Interviewer: How does a small protein grip an exposed strand edge, where backbone groups need partners and greasy side chains sit among glutamates? That is the problem at this site on the nicotinamide-nucleotide amidohydrolase PncC.

The target sequence is: MPEHPLARRVYELFTRRGHTLATAESCTGGLIGHLVTSVPGSSEYYIGGIIAYSNAVKRDVLGVPEELLRAVGAVSPECAEAMARGVRALLKTDYAVATTGIAGPGGGTPTKPVGLVYIACAGPEGTVVEEHRFRGDRWENIAQAAEAALHLLLRVAGE

The starting minibinder is: DNIRPLTEEEVREVLRKKYRLYGQPLIKYEDIKSAAMVEIDGKKYVRLTLKSGTVYLWEESYI

Co-folded model of the target and the binder:
């Protein structure tokens, strides 16, 4: 598997700074972790990830509050924030990224359309959450979400 | 780096549109520490910094 250019940039930033990374992935299905590990030597900084594909995993492994999931659902900025903070605390890393959203082709609603994805990055100075609406097919949305997560990570961790 | 603070009316309108369009929880105006329109890499975002310290960046084209 060829290495991804954004993953190479993350590798260089994190190994240069001595920082660590964790991931919490829902709609991206593990793709962020796959891209990160495509760079030889990523074990120097990448601690691991949780594929939190069900609400049970979000709640029981990542500590996303049940009342949050009931009130606003898994596809929400609050859930993305809780997932990123949760995996950062669980794996004791400097930074964490999280994704939750609707890759499609189904699963959208009038208020939460297909392509809606929340991406969070938690770090020592706080958490940033981005809202995206990708307009591709399922695979394109997953790929775009994973790339957007790496871009957000580079912005937050790179300063 | 163009940063334009949003007025109270602008913030309340953004919150109403977000709730109506995407079913987001109602972030109350009083939860917000600061709000601005910012430009990052040629794209405009509404940046909401909450009193909790969390920052939301919502690309303007999706509001």
């Amino acid at each position: 598997m060829p290495e991804h250019p954004l993953a190479r940039r993350v590798y260089e930033l994190f190994t240069r700074r001595g920082h660590t990374l964790a991931t919490a992935e829902s709609c991206t299905g593990g793709l962020i972790g796959h891209l990160v590990t495509s760079v030889p030597g990523s074990s120097e900084y990448y601690i691991g990830g949780i594929i939190a594909y069900s609400n049970a995993v979000k709640r029981d492994v990542l500590g996303v509050p049940e009342e949050l999931l009931r009130a606003v659902g898994a596809v929400s900025p609050e859930c993305a924030e809780a997932m990123a903070r949760g995996v950062r605390a669980l794996l004791k890393t400097d930074y964490a990224v999280a994704t939750t959203g609707i890759a499609g082709p189904g699963g959208g609603t009038p208020t939460k359309p297909v392509g809606l994805v929340y991406i969070a990055c938690a770090g020592p100075e706080g958490t940033v959450v981005e809202e995206h609406r990708f307009r591709g097919d399922r695979w394109e949305n997953i790929a775009q979400a994973a790339e957007a997560a790496l871009h957000l990570l580079l912005r937050v961790a790179g300063e | 780096d163009n940063i334009r603070p949003l007025t109270e009316e602008e913030v309340r309108e953004v919150l109403r549109k977000k709730y109506r369009l995407y079913g987001q929880p109602l972030i109350k105006y009083e939860d917000i520490k600061s709000a601005a329109m910012v430009e990052i890499d040629g794209k405009k975002y509404v940046r909401l910094t909450l009193k909790s310290g969390t920052v939301y960046l919502w690309e303007e084209s999706y509001i």

Designer: Every structure and binding outcome here is computed, and none is measured. At the start, V55 and L57 in the binder's fourth strand pair through their backbones with target T127, V129 and E131, while binder K18 forms a salt bridge with that E131. Each variant changes the best binder so far, the incumbent, and is compared with it.

Interviewer: Characterise the binding outcome of R47I with Y56R.

Designer: Impaired, by prediction, so the starting design stays. R47, in the third strand, has no steady contact, whereas Y56, in the fourth, rests on target P77 and V129. The variant finds no reliable placement. Trading an aromatic ring for a flexible cation may spoil that nonpolar contact, though neither change is tested alone.

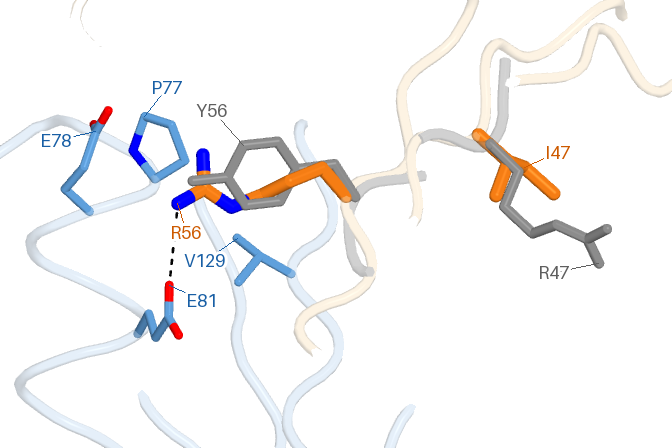
Y56R and R47I with target P77, E78, E81 and V129, showing old side chains in gray, new ones in orange and target residues in blue. Only one of the repeated predictions is pictured each time, with dashes for its possible hydrogen bonds; some don't hold up in repeat predictions, and the text doesn't count them.

Interviewer: Is the interaction likely to be reinforced by P25F?

Designer: Yes, likely reinforced, and this becomes the incumbent. The loop proline grazes target V72 and E78, and the phenylalanine only brushes P77. Elsewhere, binder V55 gains packing against target V128. The benefit may therefore be indirect, through a better seating of the strand.

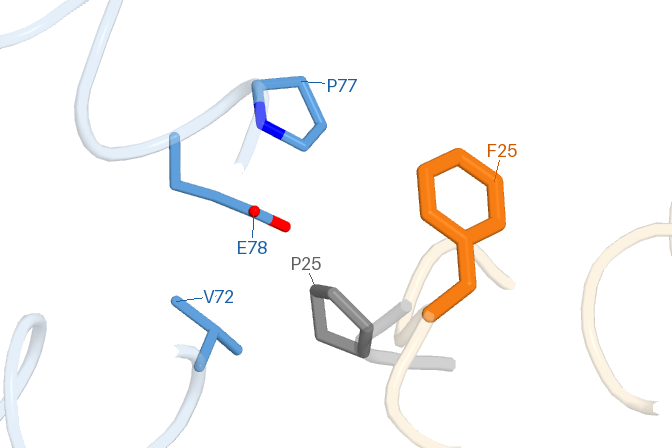
P25F with target V72, P77 and E78.

Interviewer: Good or bad for binding: K18P with G23I?

Designer: Predicted to be very bad, and both are dropped. K18, in the first helix, pairs with target E131, and loop residue G23 lightly touches T111. The variant has no dependable binding mode. Proline removes the charge and can break a helix, while isoleucine restricts a backbone that glycine leaves flexible. Either could be responsible.

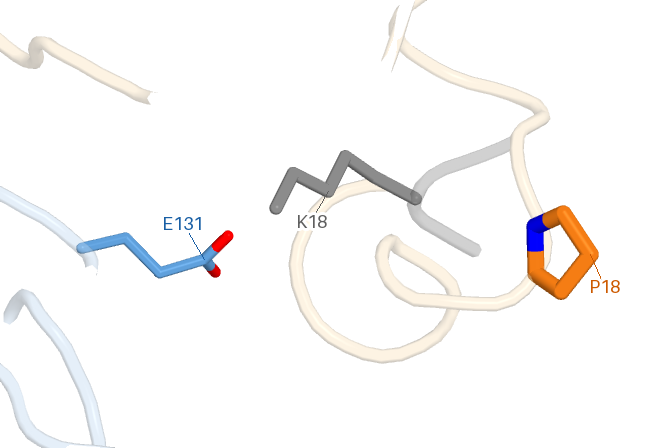
K18P with target E131, the variant overlaid on the earlier design's pose.

Interviewer: How would you characterise Y22A with L57T?

Designer: Predicted binding is severely impaired, so the incumbent stands. Y22, in the first helix, hydrogen-bonds with target T111 and E131. L57 lies against V128 and E130 as well as pairing with the target strand. With both side chains shortened, no convincing complex emerges, and their shares of the loss cannot be separated.

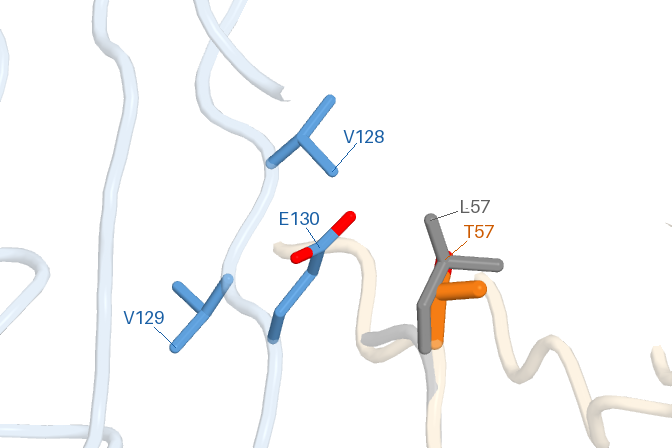
L57T with target V128, V129 and E130, the variant overlaid on the earlier design's pose.

Interviewer: Are Y22R and Y62F likely to reinforce the interaction?

Designer: Yes, it is likely reinforced, and both carry forward. Position 22 gives up its hydrogen bonds, and the arginine leans on target P77. In the terminal loop, position 62 moves from target R133 to E131. Extra positive charge may suit this acidic surface, but these contacts do not clearly explain the gain.

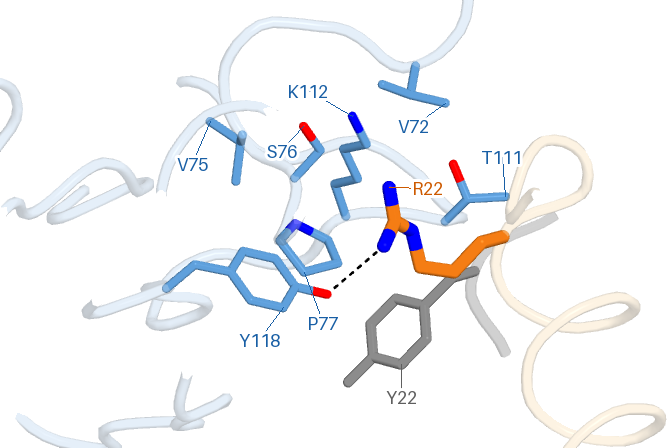
Y22R with target residues including P77, T111 and Y118.

Interviewer: T54D with F62E: good or bad?

Designer: Very bad in the prediction, and neither is kept. T54, in the fourth strand, hydrogen-bonds with target E81 and R85 and packs against E81 and T127. F62 rests on target E131. Each change puts a carboxylate beside a glutamate, so repulsion could explain why the variant cannot be placed with confidence.

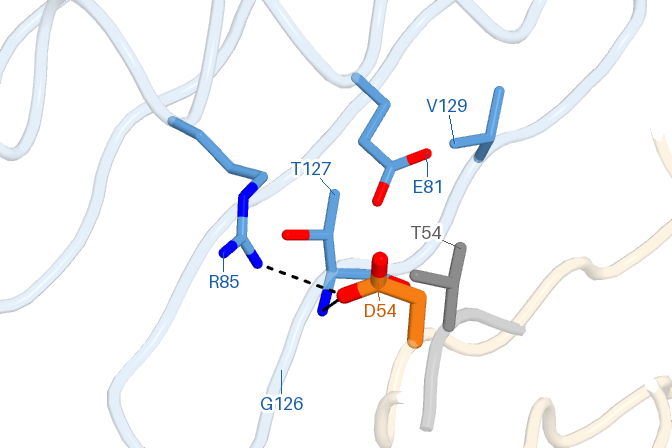
T54D with target E81, R85, T127 and V129.

Interviewer: What is the binding outcome of R22K?

Designer: Essentially unchanged, as modelled, so arginine stays. Lysine loses the packing against target P77 and makes no lasting contact. That suggests the packing is worth little in this incumbent. Both residues are positive, so the value of the charge remains untested.

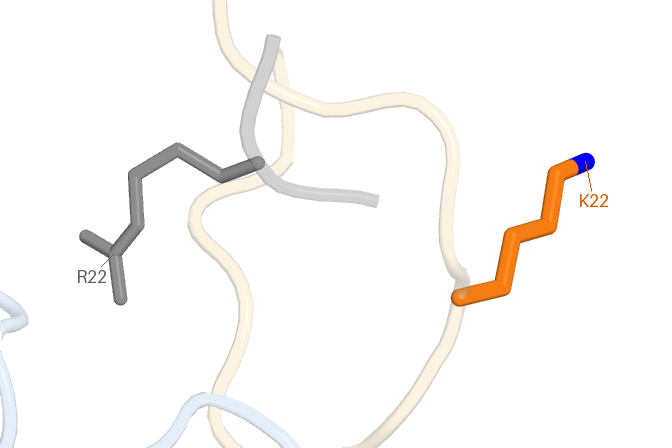
R22K, with the old binder overlaid on the new pose and no target residue close enough to draw.

Interviewer: Is reinforcement likely from E13R with T54D?

Designer: No, the interaction is likely badly undermined, and the incumbent remains. E13, in the first helix, has no steady contact, while T54D again replaces a hydrogen-bond partner of target E81 with a like charge. No trustworthy pose results. Its recurrence makes the aspartate the main suspect, although it is never tested alone.

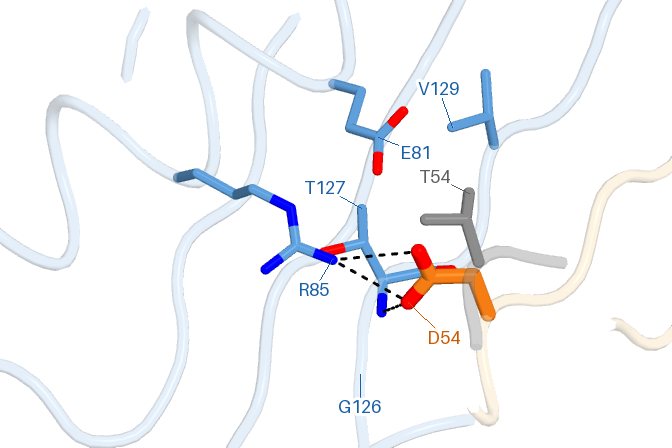
T54D with target E81, R85, T127 and V129.

Interviewer: Are Q24I and E59P good or bad for binding?

Designer: Very good, by prediction, giving a new incumbent. Loop position 24 skims target A71 and V72 both before and after. In the fourth strand, E59 only grazes target E131, H132 and R133, whereas proline packs against E131. Binder R22 now reaches target L116 and forms a salt bridge with E131, and binder L26 gains a backbone hydrogen bond to E78, though T54 loses its bond to target R85. Removing an acid near E131 and stiffening the backbone may help, but the credit belongs to the pair.

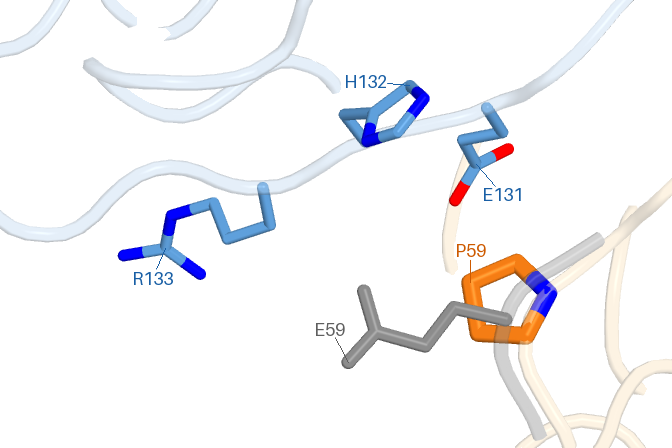
E59P with target E131, H132 and R133.

Interviewer: Characterise the outcome of L26P with S61E.

Designer: Greatly impaired binding is predicted, so neither is adopted. Loop residue L26 packs against target V72 and E78 and makes that backbone bond, and proline keeps none of this. Position 61, in the terminal loop, has no steady contact either way. The binder shifts: Y19 bonds to target E78, but R22 leaves L116 and E131 for V72, F62 loses E131, and K18 approaches the like-charged target R133.

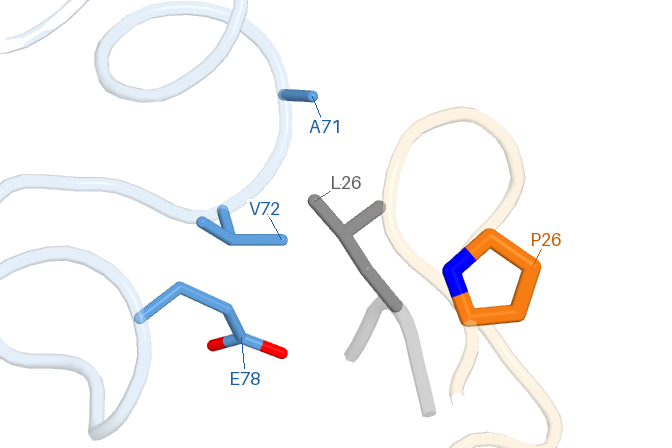
L26P with target A71, V72 and E78.

Interviewer: Is L26P alone likely to reinforce the interaction?

Designer: No, it is likely much undermined, and leucine stays. The contacts with target V72 and E78 vanish again, and binder R22 loses target L116. This change is enough by itself for a large loss, presumably because proline lacks both leucine's reach and a backbone NH, and constrains the loop.

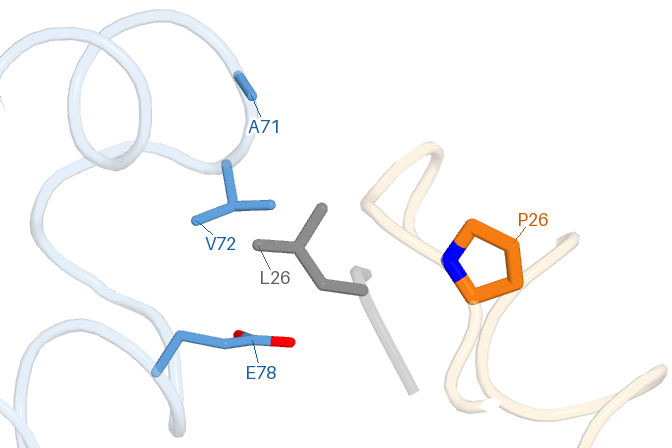
L26P with target A71, V72 and E78.

Interviewer: Good or bad: R20K with L57K?

Designer: Very bad, as computed, and both are discarded. R20, in the first helix, has no steady contact, and its replacement is conservative. L57K puts a charge where leucine meets target V128 and E130, and the variant has no reliable placement. Lysine may fit poorly at the paired strands despite the nearby glutamate, but it is not tested separately.

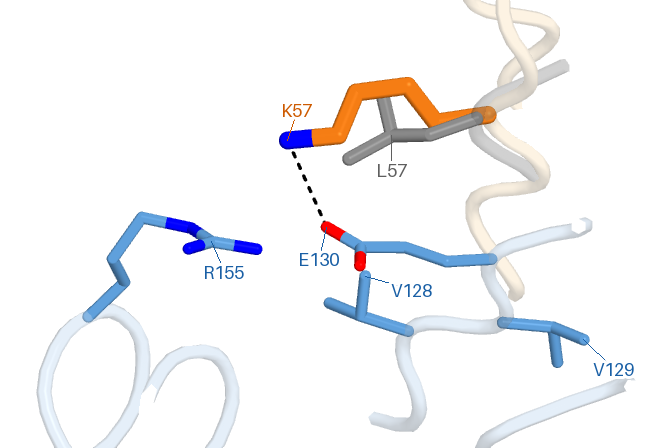
L57K with target V128, V129, E130 and R155.

Interviewer: How does binding fare with S61E and F62Y?

Designer: It improves in the prediction, and this is the new incumbent. The restored tyrosine keeps the packing against target E131 and adds a hydrogen bond to it, while binder K18 gains one to target Y118. Position 61 goes from no steady contact to an acid near E131, which would normally be unfavorable. The new bonds may outweigh that repulsion.

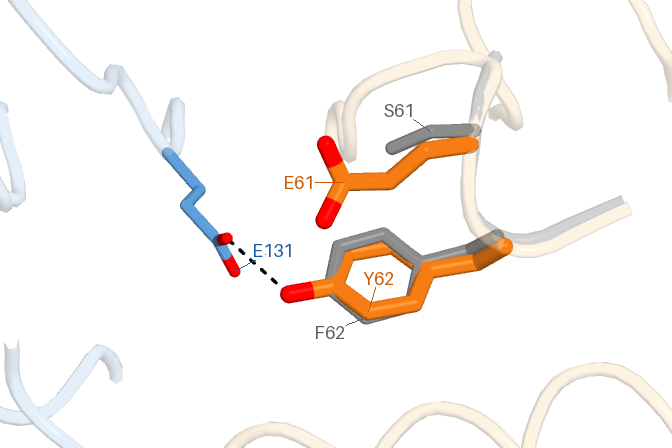
F62Y and S61E with target E131.

Interviewer: Are Y56H and Y62H likely to reinforce the interaction?

Designer: No, it is likely heavily undermined, so both tyrosines stay. H56 still contacts target P77 and V129 but lacks the hydrogen bond Y56 now makes to E81. H62 keeps the bond to E131 and also touches H132 and R133. Elsewhere, binder K18, L26 and P59 lose, respectively, the Y118 bond, the E78 bond and the E131 packing. The shorter rings may seat the binder less well.

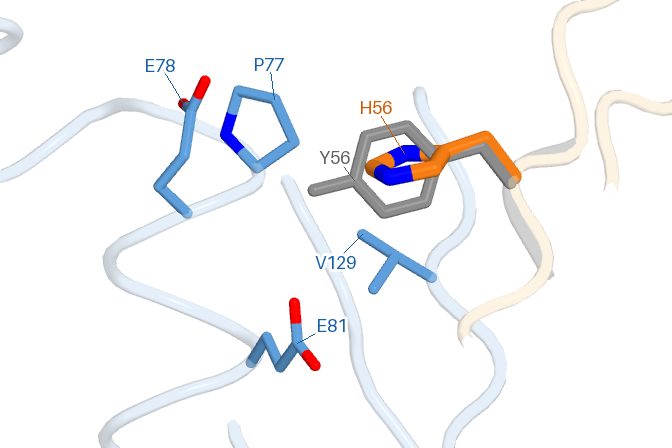
Y56H with target P77, E78, E81 and V129.

Interviewer: R22M with Y62H: good or bad?

Designer: Predicted to be very bad, leaving the incumbent in place. R22 packs against target P113 and L116 and pairs with E131, despite nearby R133. Methionine contacts only P77. H62 again bonds to E131 and spreads to H132 and R133. Binder W58 gains packing on E131, but K18 loses target Y118. The missing salt bridge is a plausible cause, though histidine may contribute.

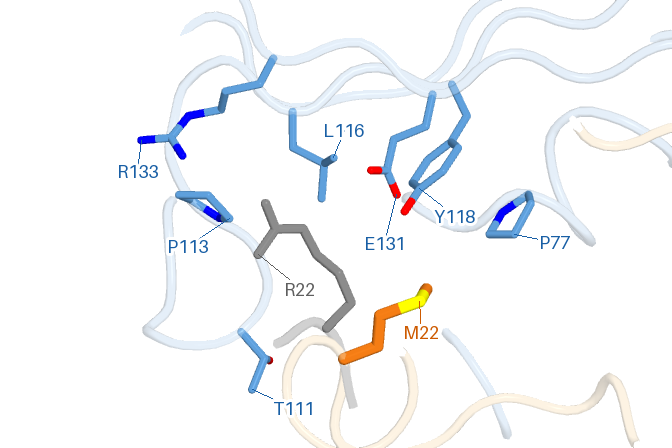
R22M with target residues including P77, P113, L116 and E131.

Interviewer: Characterise the binding outcome of L57N.

Designer: About unchanged, by prediction, so leucine is retained. Asparagine loses the packing against target V128 but keeps E130 and the backbone bonds to V129 and E131. Strand pairing seems to matter more here than a greasy side chain. The earlier losses with threonine and lysine may reflect branching, charge or their accompanying changes.

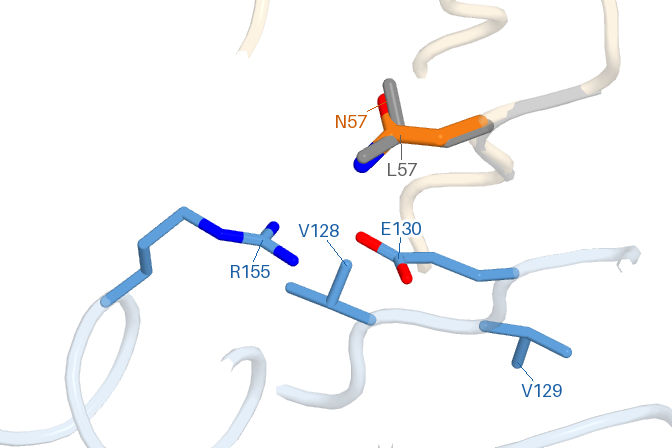
L57N with target V128, V129, E130 and R155.

Interviewer: Is the interaction likely to be reinforced by R22Q with P59E?

Designer: No, it is likely greatly undermined, and neither is kept. Glutamine bonds to target Y118 but gives up arginine's packing and salt bridge. E59 only grazes target E131, where proline packs. Binder K18 and Y62 lose their hydrogen bonds to Y118 and E131, although W58 gains packing on E131 and Y62 on R133. Removing a cation while adding an acid probably makes this area less welcoming to E131.

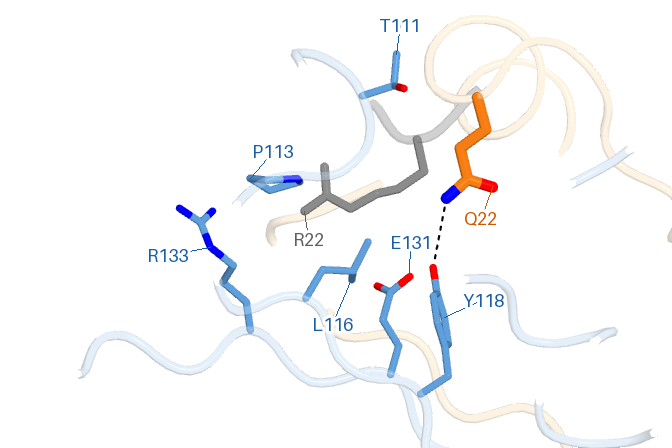
R22Q with target residues including P113, L116, Y118 and E131.

Interviewer: Which design is best overall?

Designer: The one carrying Y22R, Q24I, P25F, E59P and S61E, with Y62 restored. Its interface is confidently modelled, and its predicted binding is far better than at the start.

Its sequence is: DNIRPLTEEEVREVLRKKYRLRGIFLIKYEDIKSAAMVEIDGKKYVRLTLKSGTVYLWPEEYI

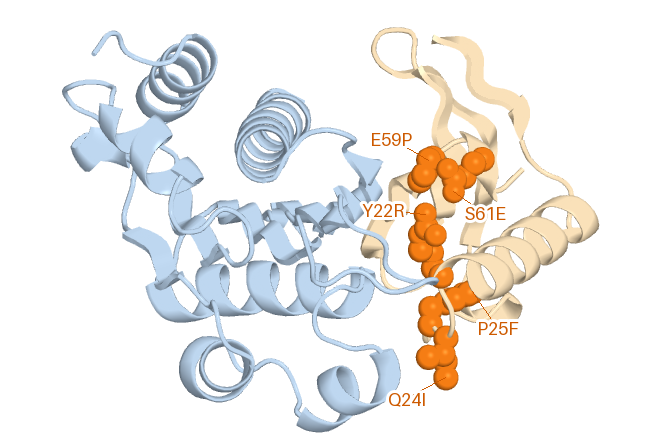
The final complex, with the target in pale blue, the binder in pale orange and side chains that differ from the start as orange spheres.

Interviewer: What does this target want from a binder?

Designer: The predictions favor backbone pairing from binder positions 55 and 57 to target T127, V129 and E131, with leucine or asparagine acceptable at 57. Beside that strand, they favor a neutral hydrogen-bonding residue at 54 for target E81, and tyrosine at 56 to cover P77 and V129 while reaching E81. Binder L26 supplies nonpolar packing on target V72 and a backbone bond to E78. Around target E131, they favor cations at 18 and 22, proline at 59 and tyrosine at 62, while F25 and I24 appear in improved variants with little direct contact.

The clearest thing to avoid is proline at 26. On evidence from paired changes, the predictions also disfavor acids at 54, 59 and 62, proline at 18, lysine or threonine at 57, histidine replacing the interface tyrosines, and neutral replacements for R22 once its salt bridge has formed.